# Substitutions in a nanobody against POP5

The target is ribonuclease P/MRP protein subunit POP5 from Mucoromycota.

Target sequence: MVRLKNRWLLFEFIFDDTPDKFHLSTSSSYSSLSQKFEALSTRDVYSVIKDSIQLNFGDYGVGCIAASISVKYFSPFTNIGVLRVSRDHYHIVWGAMTFISQIKTRSCLIRVLHLGGTIKQCQLSAINYDRDQILLLRRQAELRGDTKSVNVDELFEQSKNQIMAMEQ

Starting nanobody: QVKLEESGGGLVQAGRSLRLSCAASEHTFVIFKMGWFRQAPGKERESVAVINLITGSTSYADSVKGRFTISRDNAKKTLYLQMNSLKPEDTAVYYCAAVEFSPDGTKSWGQGTQVTVSS

This is the structural model for those sequences.
């Protein structure tokens, strides 16, 4: 029995609040209050990656990854995501991600956090990172004196369940 | 999918106050952001106020800062918009919106409630 050879990328969108890094003006690069409300989806992430592949690698690059690429998870709260792509062409996807500097008019960069051959290793890395980010954001809000009623345990369980629901 | 029901709209004289309510129910995932939007006749829908339910952070459109306050009653699971010092230009249909913590970033809208501010 021949198994398909895949690579699993765990990645994070970093939105620019540090103008020196991107030579952008300010953290208020949000153009409107609507942008603060918007949540990025797996479809949004796929679209920006595909557009970058088209721009930087042409029809050849899109043809190489079209049958194998799948964005399996994206957290609109922590901005981490998981995608699967063929072993033979993962470098096209990673390369294209390096060139992304904007999604839905927001300035950003993408950092790859984990590359591996198994979904399980990627899922474990994603769960740990997502949990740490949720806890960090909650602690920062508490230090600012913000009171909230959102159940952090429910967020962790939902995050874990969504990540573990990924299918090869 | 979350269901959102707005209430509290109506006709009110300029300078007076009104409080809108939005009840959220039937959500599968945790709701992490909510907001109020408005659409005047012949204009595009614009954001009025947004709250992050995890951090408690609030943000307002410049046109309503100092006059409107977004808040949530966690016991009643209700989002509010307190609108003070109303002006005729605040006349619009007001929509409640919510974003669920889901892989697709599911966003839901209420049916809207009319607010009319007379001179």
């Amino acid at each position: 029995m021949v198994r398909l050879k895949n690579r699993w990328l765990l990645f994070e969108f970093i939105f620019d609040d540090t103008p020196d890094k991107f030579h952008l003006s300010t953290s208020s690069s949000y153009s409107s209050l609507s942008q603060k409300f918007e949540a990025l989806s797996t479809r949004d992430v796929y679209s920006v990656i595909k557009d970058s592949i088209q721009l930087n690698f042409g029809d050849y690059g899109v043809g190489c990854i079209a049958a194998s690429i799948s964005v399996k998870y994206f957290s609109p709260f922590t901005n981490i995501g998981v995608l699967r792509v063929s072993r033979d062409h993962y470098h096209i996807v990673w390369g294209a991600m390096t060139f992304i500097s904007q999604i839905k008019t927001r300035s950003c960069l993408i950092r790859v956090l984990h590359l591996g051959g198994t979904i399980k290793q990627c899922q474990l890395s994603a769960i740990n990172y997502d949990r740490d980010q949720i806890l960090l954001l909650r602690r920062q809000a508490e230090l600012r004196g913000d009171t909230k009623s959102v159940n952090v345990d429910e967020l962790f369980e939902q995050s874990k369940n969504q990540i573990m629901a990924m299918e090869q | 999918q979350v269901k959102l029901e707005e209430s509290g709209g109506g006709l009110v004289q300029a300078g007076r106050s009104l409080r809108l309510s939005c009840a959220a129910s039937e959500h599968t995932f945790v709701i992490f952001k909510m907001g109020w939007f408005r659409q005047a006749p012949g204009k595009e829908r614009e954001s009025v106020a947004v709250i992050n339910l995890i951090t408690g952070s609030t943000s307002y459109a410049d046109s309503v800062k100092g006059r409107f306050t977004i808040s949530r009653d966690n016991a009643k699971k209700t989002l509010y918009l307190q609108m003070n010092s109303l002006k005729p230009e605040d006349t619009a249909v007001y929509y409640c919106a919510a974003v669920e913590f889901s892989p697709d970033g599911t966003k839901s809208w209420g049916q809207g409630t009319q607010v009319t501010v007379s001179s």

All structures and binding changes described here are computational predictions, and none has been confirmed by measurement.

Step 1. What does K33E+S102N do to the starting nanobody? Result: the pair is predicted to be neutral, so the starting design remains the incumbent. In CDR1, K33 hydrogen-bonds to the backbone of target K36 and rests against target F37. With the charge reversed, the nanobody shifts, and E33 bonds to target S25, S32 and L33 instead. CDR3 position 102 only grazes the target as either residue. A similar outcome can therefore hide a different interface.

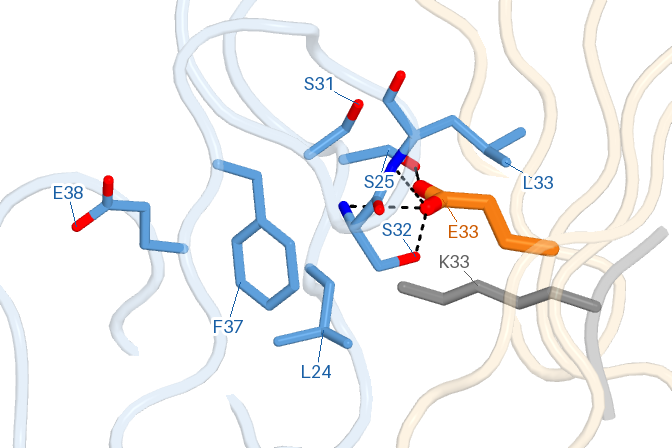
K33E near target S25, S32, L33 and F37, with the old side chain gray, the new one orange and target residues blue. These views use one predicted model apiece and draw its polar contacts as dashes; the text goes by what most predictions agree on, which may be fewer bonds.

Step 2. How does S59D+A98E fare? Result: it scores far below the incumbent. In CDR2, S59 originally hydrogen-bonds to target K36, while A98 in CDR3 just brushes target F37. Aspartate might seem a natural partner for lysine, but the variant cannot be placed reliably. Glutamate may be hard to accommodate at the base of CDR3, though neither substitution is tested alone.

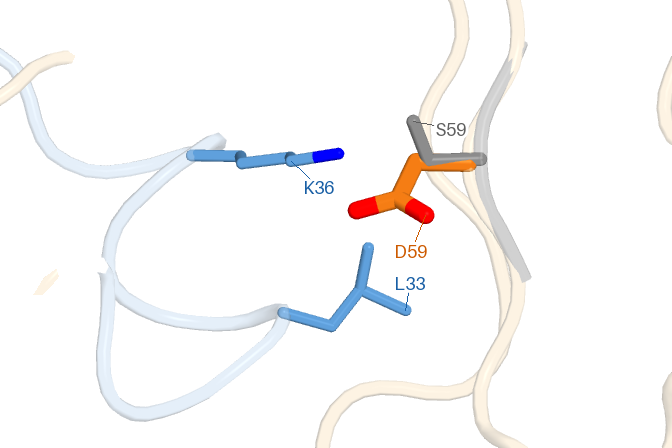
S59D, drawn on the incumbent's pose, beside target L33 and K36.

Step 3. What about K33I+P103N? Result: it is expected to reduce affinity, and its binding geometry is uncertain. An isoleucine side chain cannot reproduce the hydrogen bond from nanobody K33 to the backbone of target K36. Asparagine, meanwhile, replaces a rigid CDR3 proline that leans on target Q162. This step alone cannot separate their effects.

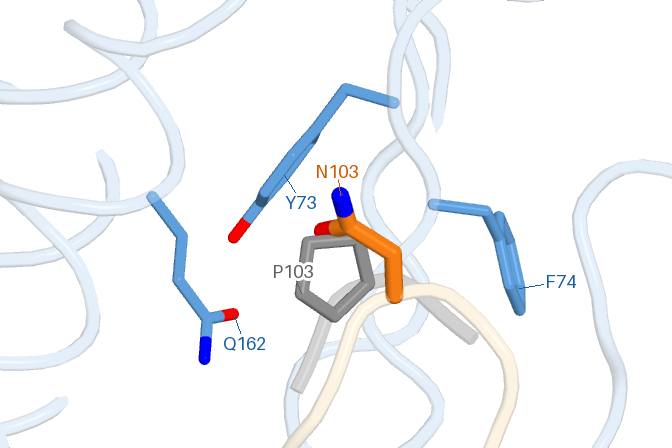
P103N with target Y73, F74 and Q162.

Step 4. What follows from A98V+F101P, both in CDR3? Result: the pair is predicted to be strongly deleterious, and no dependable complex emerges. Nanobody A98 hardly meets the target, but F101 lies against target F77, L155, Q158 and S159 and bonds to Q162 through its own backbone. Proline removes the aromatic ring and constrains that backbone, a plausible cost, although the bulkier valine may contribute.

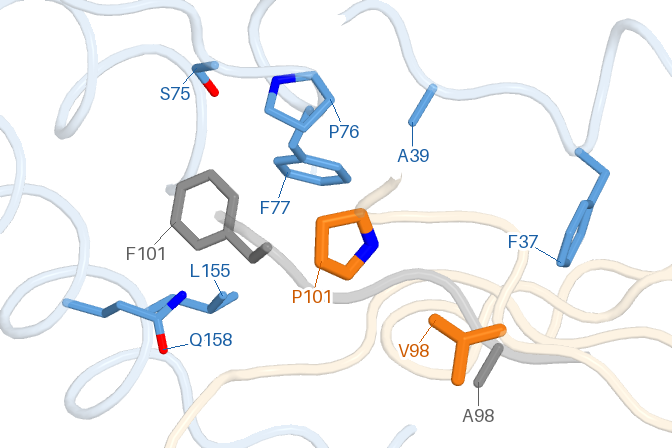
A98V+F101P, overlaid on the incumbent's pose, with target F37, F77, L155 and Q158.

Step 5. How does V99L compare? Result: it scores about level with the incumbent and is not kept. In CDR3, V99 touches target F37, and the longer leucine also reaches A39. Elsewhere, nanobody I54 gains contact with target L137, while D104 loses its hydrogen bond to target T42. The gains and the loss may offset each other, or may all be minor.

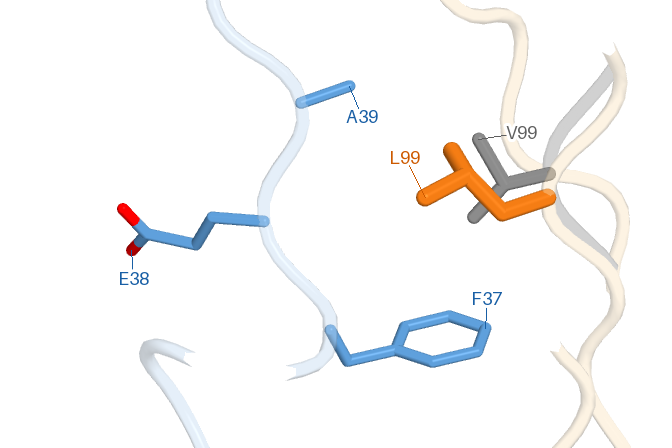
V99L beside target F37, E38 and A39.

Step 6. What is the effect of D104G? Result: predicted binding is essentially unchanged, and the incumbent stays. The CDR3 aspartate hydrogen-bonds to target T42, whereas glycine makes no consistent contact. That bond appears to contribute little, as is common where water can supply alternative partners.

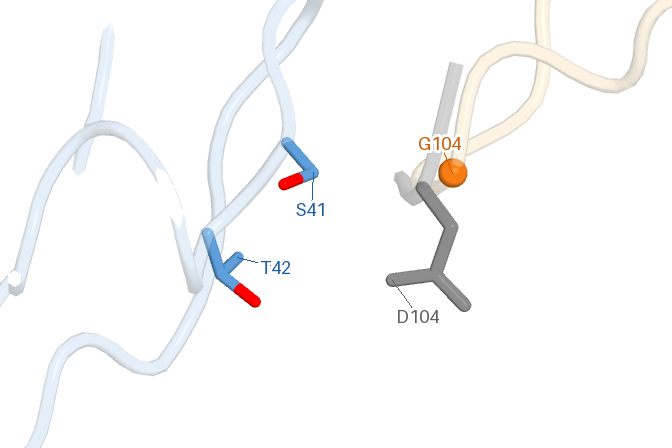
D104G next to target S41 and T42.

Step 7. What does P103N do alone? Result: it is predicted to strengthen binding and becomes the incumbent. Where proline rests on target Q162, asparagine contacts T42 and Y73, bonds to the backbone of target F74, and forms a backbone-to-backbone hydrogen bond with T42. Nanobody D104 gives up its own bond to T42. Removing proline frees a backbone NH and may let the loop settle here. The outcome also points to K33I as the likely liability in step 3.

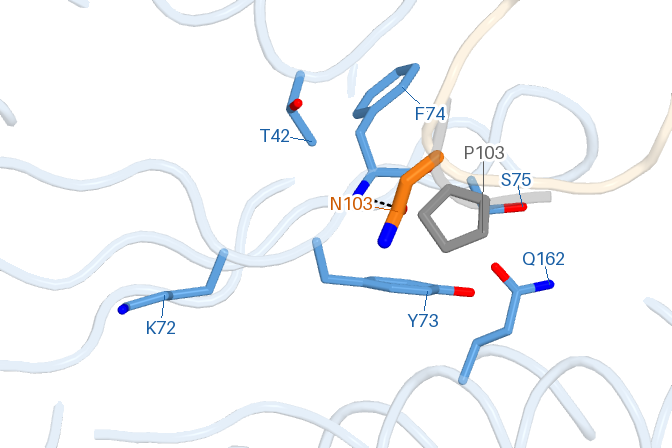
P103N among target T42, Y73, F74 and Q162.

Step 8. Where does I54Q+N103D land? Result: it underperforms the incumbent in silico. In CDR2, I54 meets a hydrophobic patch of target F77, V150 and L155, of which polar glutamine retains only F77. Nanobody D103 keeps the backbone bond with target T42 but loses Y73 and F74. Although nanobody K33 adds packing against target K36, both substituted sites lose contacts, and either could explain the decline.

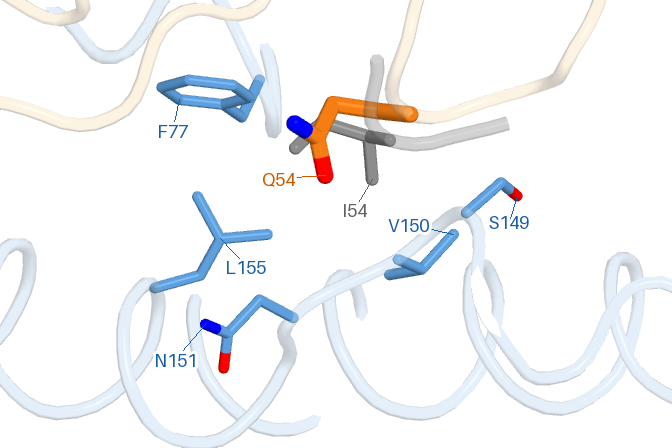
I54Q with target F77, V150 and L155.

Step 9. What comes of I54L+V99I? Result: the pair is expected to enhance affinity, and both substitutions carry forward. Nanobody L54 covers the same target F77, V150 and L155 as isoleucine. I99 extends valine's contact with target F37 to E38 and A39. That broader packing is a tempting explanation, but leucine also adds contact in step 5 to no net effect, so side-chain shape or the substitution at 54 may matter.

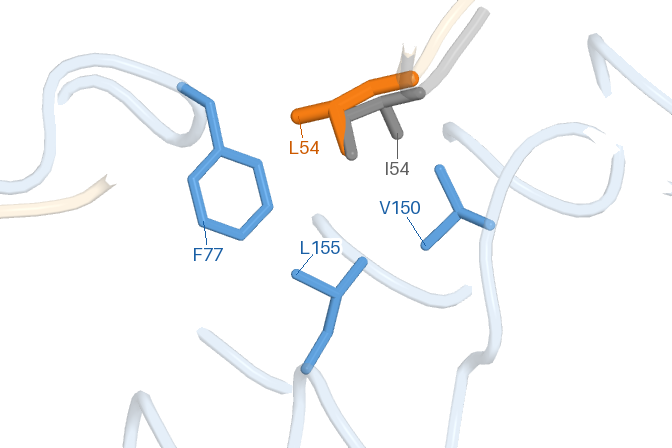
I54L against target F77, V150 and L155.

Step 10. How does K33E behave alone in this incumbent? Result: it is predicted to weaken binding greatly. Nanobody K33 now bonds to the backbones of target K36 and E38, whereas glutamate keeps only the packing on target F37. The pose moves, and nanobody F32, S47 and S59 lose contacts, although F101 gains target S159. Unlike lysine, glutamate cannot donate hydrogen bonds to backbone carbonyls. The alternative bonds that may compensate in step 1 do not appear here.

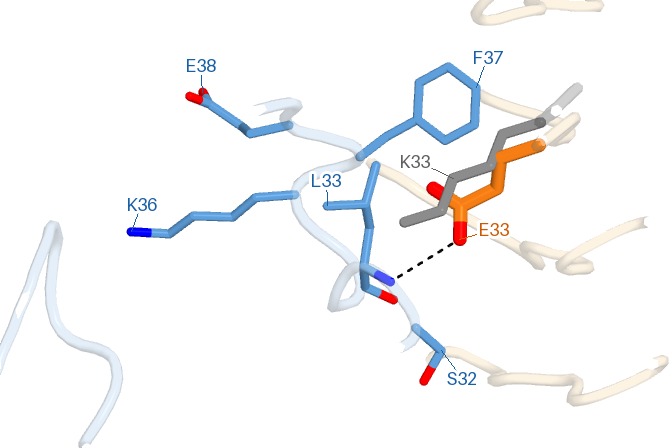
K33E near target K36, F37 and E38.

Step 11. What happens with G35I+T55V? Result: the variant scores far below the incumbent and has no reliably modelled pose. In the incumbent, G35 of CDR1 sits at the edge of target F37, and the backbone of T55 in CDR2 bonds to target R144. Isoleucine may be too large for the space glycine occupies, but the contacts cannot settle the cause.

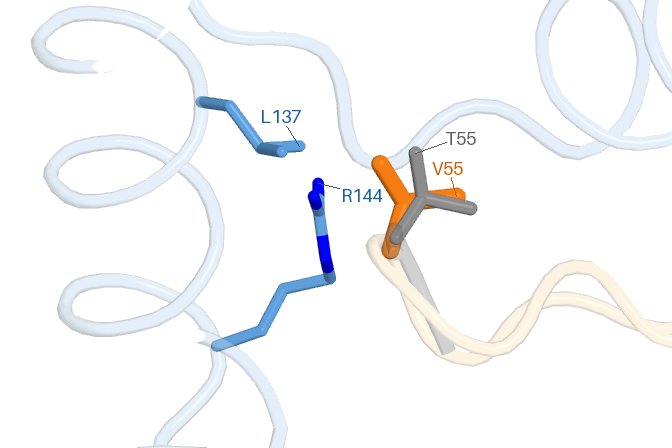
T55V with target L137 and R144.

Step 12. And T55V+I99V? Result: this pair is predicted to be deleterious. Nanobody V55 trades the bond to target R144 for packing on L137, while V99 withdraws from target E38 and A39, keeping F37. New contacts from nanobody F101 and N103 apparently do not compensate. The drop is milder than in step 11, which casts suspicion on G35I without isolating it.

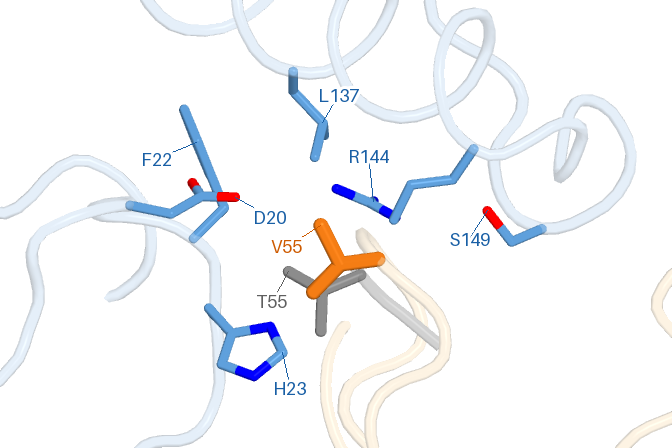
T55V amid target F22, L137, R144 and S149.

Step 13. How does S59R+K107W perform? Result: it is expected to reduce affinity sharply, and its placement on the target is unresolved. Nanobody S59 bonds to and lies against target K36, so arginine would put like charges close together. In CDR3, K107 touches target F37 and forms a salt bridge with E38 that tryptophan cannot make. Either mismatch could be responsible.

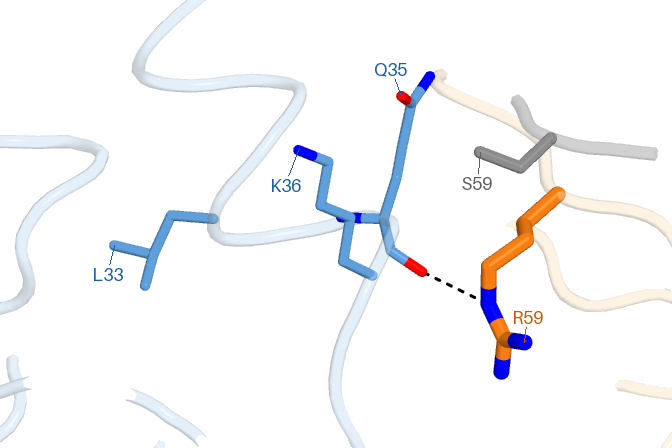
S59R beside target L33, Q35 and K36.

Step 14. What does T55R+G105P change? Result: it outperforms the incumbent in silico and replaces it. Nanobody R55 preserves threonine's backbone bond to target R144. In CDR3, G105 only skims target A39 and S41, whereas proline sits against both and may stiffen the loop. Other contacts rearrange: nanobody L54, for example, gains a backbone bond to target R144 but loses V150. Proline makes the more visible local change, yet the credit belongs to the pair.

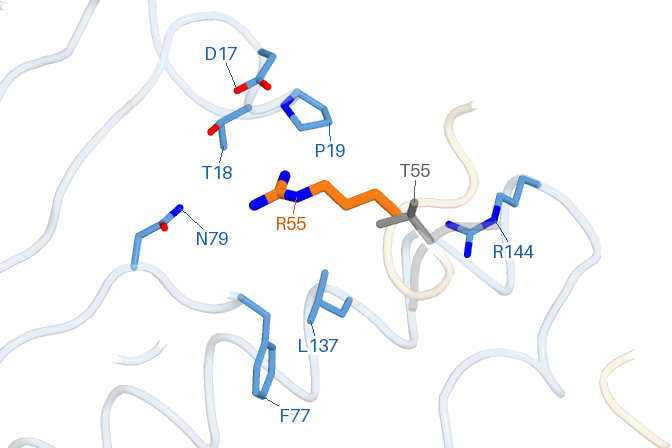
T55R with target F77, N79, L137 and R144.

Step 15. What is the outcome of F101L+N103T? Result: the pair is predicted to be beneficial and is kept. Nanobody L101 retains phenylalanine's packing on target P76 and F77 and its backbone bond to Q158, though it no longer packs against Q158. T103 stays on target Y73 and exchanges asparagine's bonds to target F74 and Q162 for a backbone-to-backbone bond with T42. Nanobody R55 also gains a bond to the backbone of target F77, and D104 a salt bridge with target R43, while L54 and framework N74 shed contacts. The benefit may come from this wider adjustment.

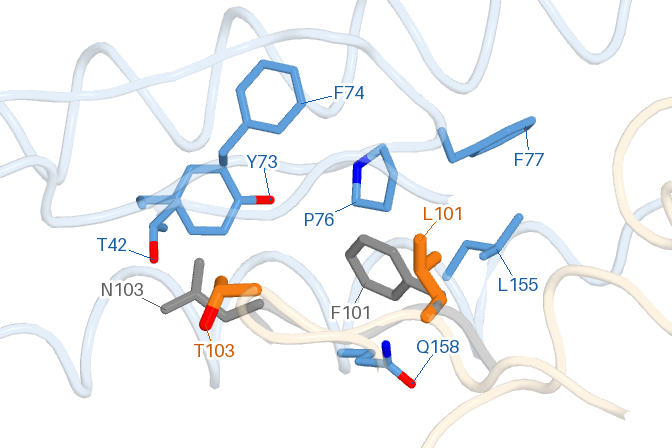
F101L+N103T among target T42, Y73, P76, F77 and Q158.

The best design carries I54L+T55R+V99I+F101L+P103T+G105P. It scores far above the starting nanobody, and its interface is modelled with confidence.

Final nanobody: QVKLEESGGGLVQAGRSLRLSCAASEHTFVIFKMGWFRQAPGKERESVAVINLLRGSTSYADSVKGRFTISRDNAKKTLYLQMNSLKPEDTAVYYCAAIELSTDPTKSWGQGTQVTVSS

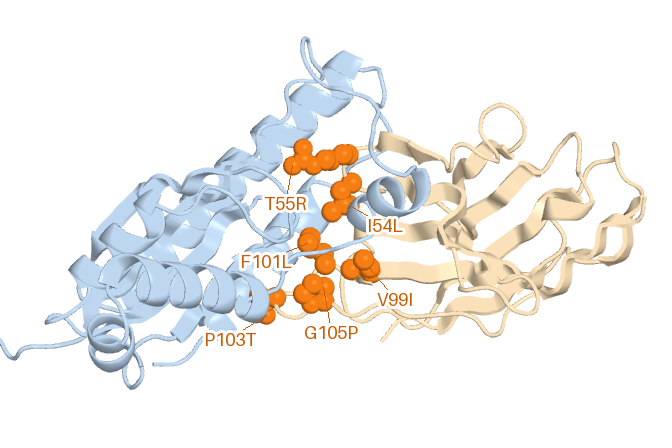
The final complex, with the target pale blue, the nanobody pale orange and side chains that differ from the start as orange spheres.

So what does POP5 want from a binder? The predictions favor nonpolar cover for two target phenylalanines. Target F37 is surrounded by nanobody F37, V50, A97 and I99, and target F77 by nanobody F32, L54 and L101. Nearby, nanobody F29 and V30 lie against the helix bearing target Q158. Around these patches, the favored polar residues are lysine at 33 for the target backbone, serine at 59 for target K36, and lysine at 107 for target E38.

In CDR3, the predictions prefer a small, uncharged polar residue at 103, asparagine or threonine, within reach of target T42 and Y73. Proline depends on position: replacing it at 103 is favored, as is introducing it at 105 together with arginine at 55.

The clearest thing to avoid is glutamate at 33 once the interface is refined. Evidence from paired substitutions, which is less certain, also argues against isoleucine at 33, added bulk at 35 or 98, glutamine at 54, valine at 55, charge at 59, proline at 101, aspartate at 103 and tryptophan at 107.